Tuning a nanobody against the chaperone NapD

Target, NapD from Cellvibrio: MQSKIIATELLNAPPTHLHIASFIAHVRPEKMAALKVWLTDLQQMEIHAENEQGKLVLVTESNNEQQILHLLDELRAQAGVLNAALVYHEQIDLDELAAEEQL

Starting nanobody: QLQLVESGGGLVQAGGSMRLSCAASGFENILSMGWHRQAPGKQRELVAKIAIKTIVYDDSVKGRFTISRDNTKNTVYLQMNSLKVEDTAVYYCAAIQLTFDSAPYYWGQGTQVTVSS

Predicted complex (target, then binder):
């Protein structure tokens, strides 16, 4: 009885953290188009900016820090990505805050 | 020149309403915008923030305050209803600009909100 109640409450519990992150990826120009298709299909990162030097600024938001690290690893593994780095990370503690998804 | 300019603060009676505005000029790639406040003798605290997909509120203002953003004007608003004396503080606008190298944080100069009983 007690363990089922605890497990159910954990599955329905609101998230305790919000993570906002940005990556900068340096990409071979000839691979850029394919990478953008992959990013669009993944739908877990948004392309915020791009320059002619082959740099992308990517942004992501998650309730789970491990998801941020996983996304960075996946990005680094894509063909043509010379390097990628986490350049911004903010953790927001939601214990005394309320969060809602915008539109 | 990158600037955040707050407006709309002032004196209001408890139970009243007030709308704060913050115009961001010179920014191109804004990741997030929000409002913080600092009451006398207290640390600056988050009031409301528009992240990428999520809006976050301090529990004490949820239901009373609404943050919104007009991307065509690079402006963020804070509608404050049912104001209480404890909402008295200097309110600061904040924004994060993303560059290809960094993510600098910018603050406005602040606007005073005073709620009288």
């Amino acid at each position: 009885m007690q363990s089922k109640i605890i497990a159910t409450e954990l599955l329905n519990a609101p998230p305790t953290h919000l993570h906002i992150a940005s990556f900068i990826a340096h990409v071979r120009p000839e691979k850029m188009a394919a990478l953008k298709v992959w990013l669009t299909d993944l739908q877990q990162m948004e392309i915020h900016a791009e320059n002619e030097q082959g740099k992308l600024v990517l942004v992501t938001e998650s309730n789970n820090e491990q998801q941020i690290l996983h996304l960075l690893d996946e990005l680094r593994a894509q063909a043509g990505v010379l390097n990628a780095a986490l350049v911004y990370h903010e953790q927001i503690d939601l214990d005394e805050l309320a969060a809602e998804e915008q539109l | 020149q990158l600037q955040l300019v707050e407006s709309g603060g002032g004196l209001v009676q408890a139970g009243g309403s007030m709308r704060l505005s913050c115009a961001a000029s010179g920014f191109e790639n804004i990741l997030s915008m929000g409002w913080h406040r600092q009451a006398p003798g207290k640390q600056r605290e988050l009031v409301a923030k528009i992240a990428i997909k999520t809006i976050v509120y301090d529990d004490s203002v949820k239901g009373r305050f609404t943050i919104s953003r007009d991307n065509t004007k690079n402006t963020v608003y804070l509608q404050m209803n049912s104001l209480k004396v404890e909402d008295t503080a200097v309110y600061y606008c904040a924004a994060i600009q993303l560059t290809f190298d960094s993510a600098p944080y910018y603050w406005g100069q602040g606007t005073q909100v005073t709620v009288s009983s």

The site lies across NapD's beta strands, where hydrophobic Ile20, Val57, Val59 and Tyr88 sit among charged Glu46, Lys55, Glu61 and Glu90. All three of the nanobody's binding loops, CDR1 to CDR3, touch it. Residues are numbered sequentially along each chain, not by an antibody scheme.

Every structure and outcome here is computed, and none has been checked by experiment. Each step mutates the incumbent, the best binder so far, and is compared with it.

Step 1. What does I30H+T54N+I55L+F100M do? Prediction: the design ranks about the same. In CDR3, Met100 loses the phenylalanine's contacts with target Asn51 and Val57. In CDR2, Asn54 keeps the hydrogen bonds to target Glu61, and Leu55 preserves a backbone pairing with target Glu100. Binder position 30 stays peripheral.

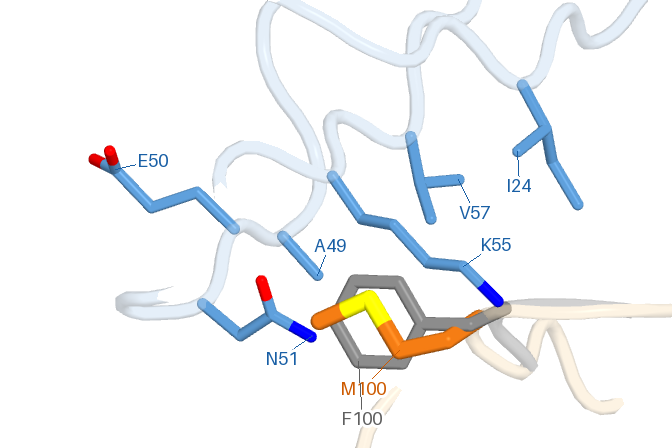
F100M near target Glu50, Lys55 and Val57, with the old side chain gray, the new one orange and target residues blue. The close-ups each come from a single predicted structure, whose polar contacts are dashed; the text counts only contacts that most of the models share.

Step 2. How does F100Y fare alone? Prediction: affinity is expected to hold steady. The ring still rests against target Ala49, Glu50, Asn51, Lys55 and Val57, and an added hydrogen bond to the Glu50 backbone brings no evident benefit.

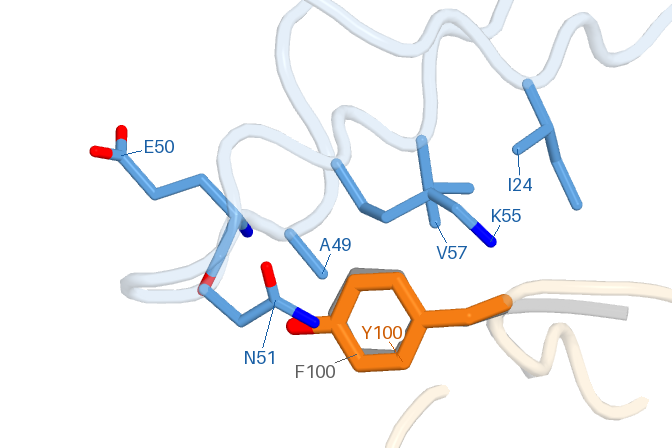
F100Y beside target Ala49, Glu50, Asn51 and Lys55.

Step 3. What about K53Y+T54N+D58V+F100D? Prediction: it ranks far worse. The variant cannot be placed reliably, so its contacts are unknown. Asp100 puts a short, charged group where an aromatic ring packed, which may be costly, but the CDR2 mutations could also be responsible.

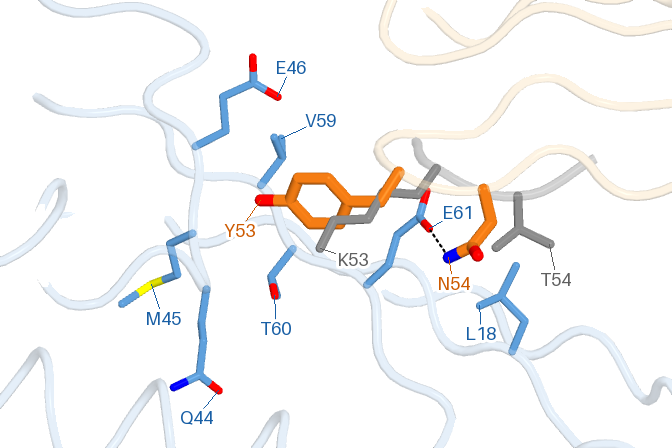
K53Y and T54N with target Leu18, Glu46 and Glu61.

Step 4. Does T54N+I96W change things? Prediction: the pair is predicted to weaken binding greatly, leaving no dependable pose. Since step 1 tolerates Asn54, suspicion falls on Trp96 in CDR3, perhaps too bulky for the spot where isoleucine meets target Tyr88.

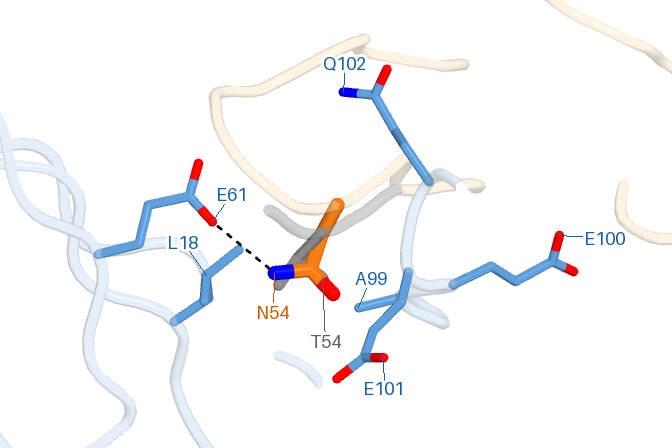
T54N near target Leu18, Glu61 and Ala99.

Step 5. What follows from I52T in CDR2? Prediction: the ranking hardly moves. Threonine gives up isoleucine's packing against target Ile20 and Val59 but hydrogen-bonds through its side chain to target Glu61, plausibly an even trade.

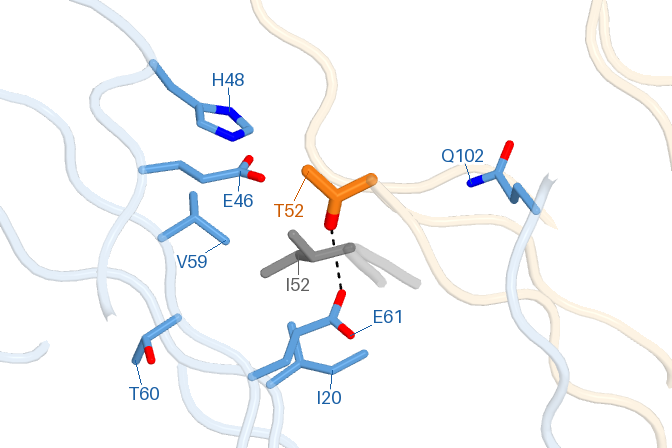
I52T among target Ile20, Val59 and Glu61.

Step 6. And I52K at the same position? Prediction: it is expected to enhance affinity. Lysine still lies against target Val59 and forms salt bridges with target Glu46 and Glu61. A long hydrocarbon stem with a positive tip seems to suit this acid-rimmed hydrophobic patch. This becomes the incumbent.

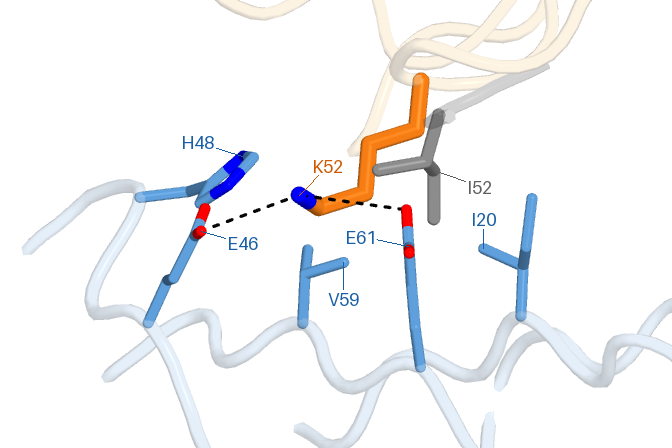
I52K with target Glu46, Val59 and Glu61, the old binder laid onto the new pose.

Step 7. Where does N29E+K52R land? Prediction: it ranks worse. Arg52 retains both salt bridges, while Glu29 in CDR1 settles against target His48. The contacts show no obvious fault, though extra negative charge may be unwelcome on this acidic target.

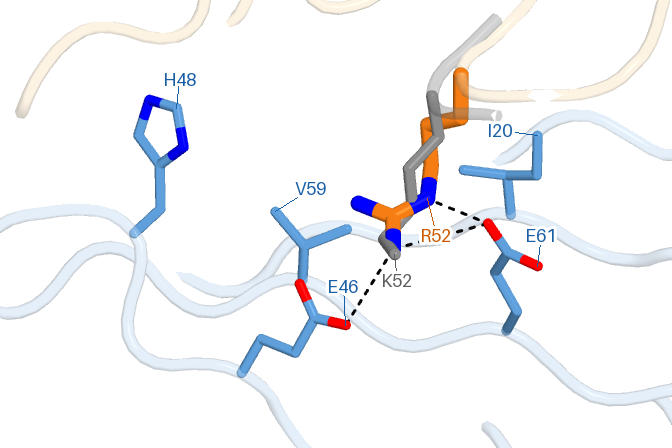
K52R beside target Ile20, Glu46 and Glu61.

Step 8. What if the pair is K52R+D101E? Prediction: no real change in affinity is expected. Arg52 bridges the same acids, and Glu101 in CDR3 preserves the salt bridge to target Lys55. Arginine's acceptance here points to Glu29 as the likelier problem in step 7.

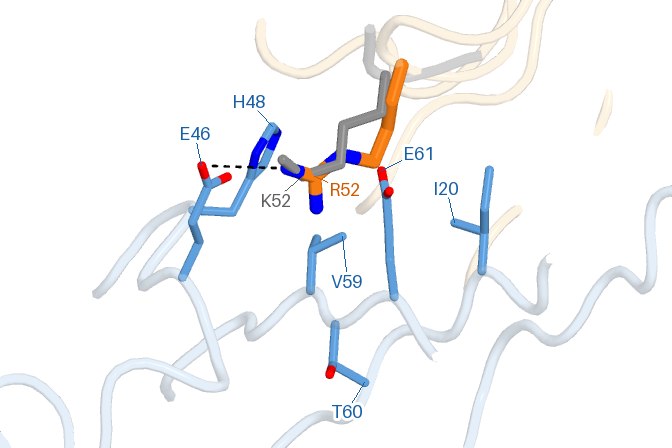
K52R with target Glu46, Val59 and Glu61.

Step 9. How does K52G+V56I compare? Prediction: it ranks about level with the incumbent. Glycine forfeits the salt bridges, but the pose shifts and binder Lys53 pairs with target Glu46, possibly compensating. Ile56 keeps contact with target Ile92 and also reaches target Leu97.

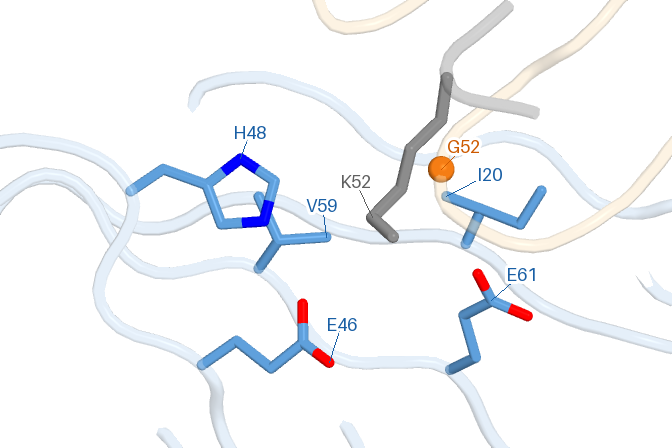
K52G near target Glu46, Val59 and Glu61.

Step 10. What does K53Y do alone? Prediction: it is expected to reduce affinity sharply. The incumbent's Lys53 only grazes target Glu61, and the variant has no trustworthy pose, so the contacts do not explain the drop.

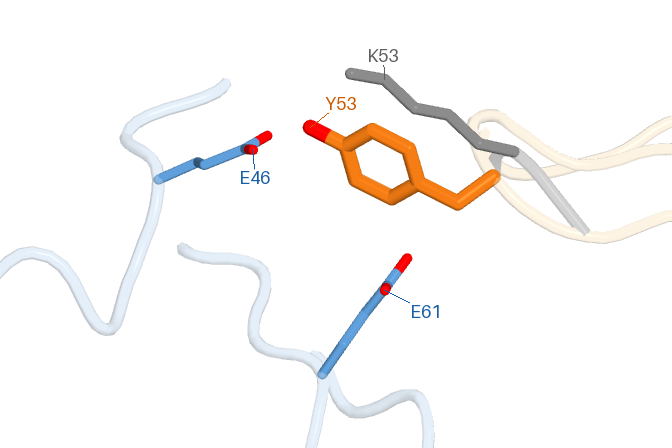
K53Y with target Glu46 and Glu61, the variant laid onto the earlier design's pose.

Step 11. What comes of K52I+T99L+F100Y+D101L? Prediction: this set ranks far worse. Ile52 loses the salt bridges to target Glu46 and Glu61, and Leu101 the one to target Lys55. The binder shifts, Tyr100 moves toward target Ile24 and His26, and Leu99 finds no stable partner. Losing charge pairs in both loops is a plausible cause.

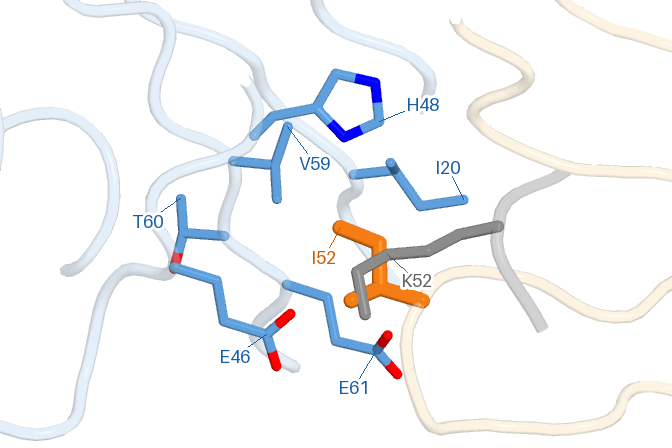
K52I among target Ile20, Glu46, Val59 and Glu61.

Step 12. Does S102W in CDR3 matter? Prediction: it is predicted to weaken binding. Serine and tryptophan both merely brush target Ile24 and Val87. The larger ring gains no packing, but the contacts leave the penalty unexplained.

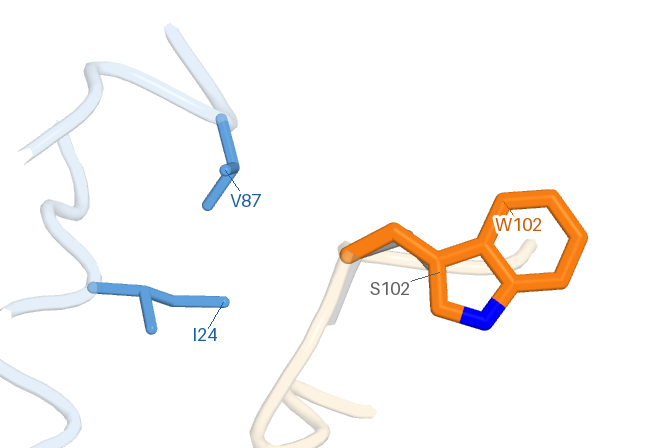
S102W beside target Ile24 and Val87.

Step 13. How about N29Q+A51I+K53Y+V56I? Prediction: the combination is predicted to strengthen binding and becomes the incumbent. Gln29 hydrogen-bonds to the backbone of target His48. Ile51 packs against target Ile20 and Tyr88, where alanine made little contact, and Ile56 stays on target Ile92. Tyr53, so damaging alone, now lies against target Glu46 and hydrogen-bonds to it. Its effect apparently depends on its companions, and no single mutation can take the credit.

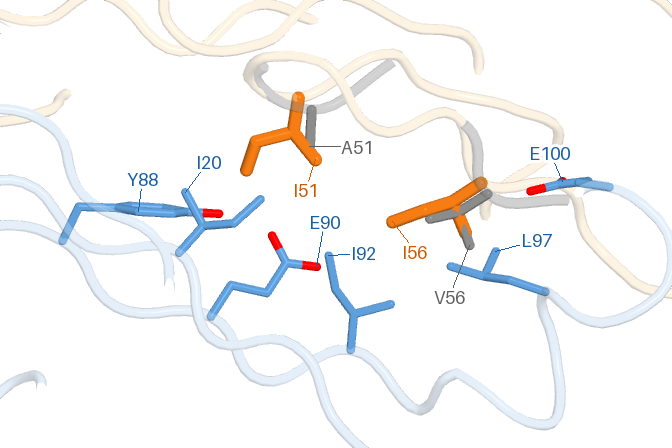
A51I and V56I with target Ile20, Tyr88 and Ile92.

Step 14. What happens with Y53H+Y57F+F100Y+D101S? Prediction: the design ranks worse. His53 loses the hydrogen bond to target Glu46, Phe57 loses contact with target Glu100, and Ser101 cannot form a salt bridge with target Lys55. Tyr100 packs as in step 2, so those losses are the likelier cause.

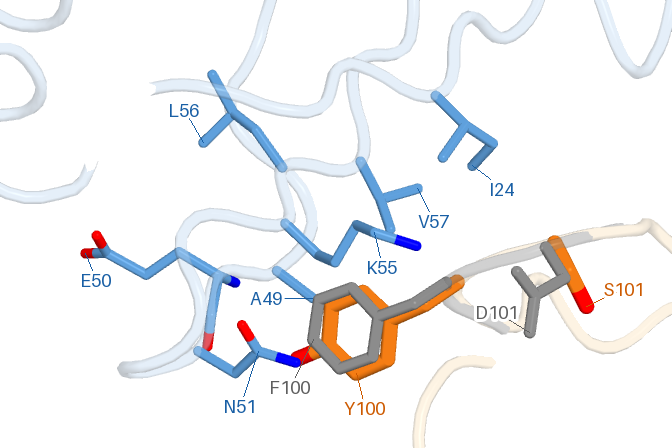
F100Y and D101S near target Glu50, Lys55 and Val57.

Step 15. What is the effect of K49H+Y57V? Prediction: these CDR2 mutations are expected to reduce affinity greatly. Shorter, mostly neutral His49 loses the salt bridge to target Glu90, and Val57 scarcely reaches target Glu100. Hydrogen bonds from binder Gln29 and Tyr53 also vanish, suggesting a wider disturbance.

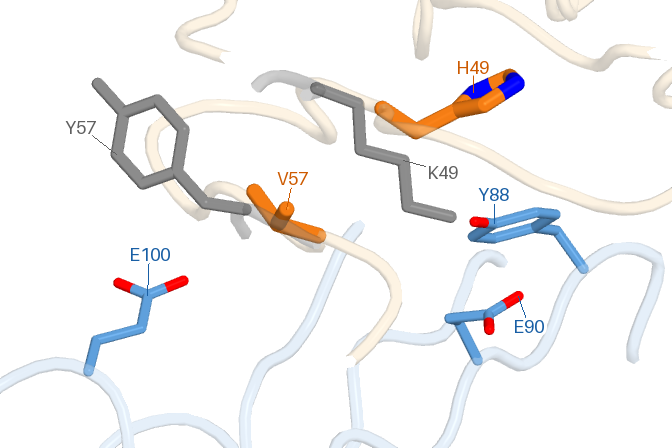
Y57V and K49H with target Tyr88, Glu90 and Glu100.

Step 16. How does K52M+I56V fare? Prediction: it ranks better and becomes the incumbent. Met52 surrenders lysine's salt bridges, keeps its packing against target Ile20 and Val59, and adds target His48. The restored Val56 still touches target Ile92. With Tyr53 now engaging target Glu46, a flexible nonpolar side chain may fit position 52 better, although neither mutation is tested alone.

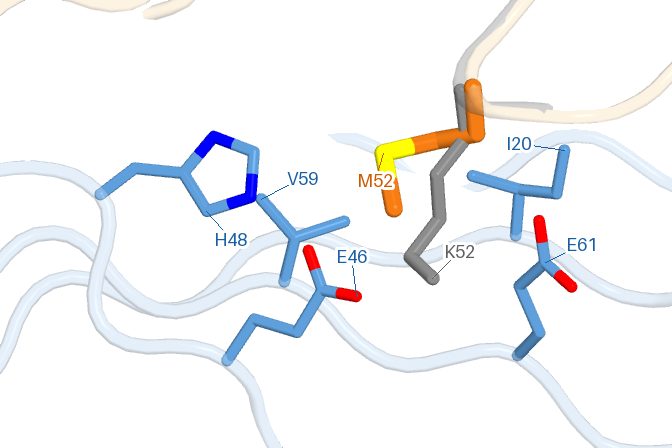
K52M among target Ile20, His48 and Val59.

The best design overall comes from step 16. It carries N29Q+A51I+I52M+K53Y and ranks far better than the start.

Final nanobody: QLQLVESGGGLVQAGGSMRLSCAASGFEQILSMGWHRQAPGKQRELVAKIIMYTIVYDDSVKGRFTISRDNTKNTVYLQMNSLKVEDTAVYYCAAIQLTFDSAPYYWGQGTQVTVSS

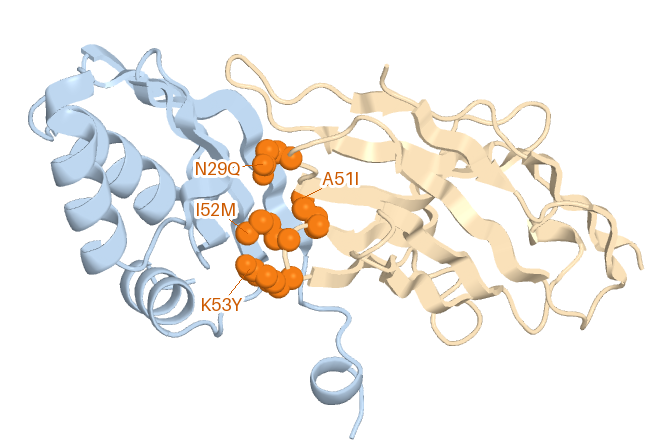
The final complex, with the target pale blue, the binder pale orange and side chains that differ from the start as orange spheres.

What does NapD want from a binder? The predictions favor nonpolar cover for its strands: binder Ile51 and Met52 over target Ile20, binder Leu31, Ile96 and Ala103 around target Tyr88, and binder Leu98 and Phe100 on target Val57. Tyrosine serves about as well at binder position 100, and either valine or isoleucine fits at 56.

Around that core, the favored designs keep salt bridges from binder Lys49 to target Glu90 and from an acidic residue at 101 to target Lys55. The best adds hydrogen bonds from Gln29 and Tyr53 to target His48 and Glu46, respectively. Context matters in CDR2: lysine improves on isoleucine at 52 in the starting loop, while methionine appears in the best design alongside Ile51 and Tyr53.

The predictions argue against tryptophan at binder position 102 and against introducing Tyr53 alone. Less certainly, because these mutations come in groups, they disfavor tryptophan at 96, acidic residues at 29 or 100, replacing Tyr57, and removing the charge at 49 or 101.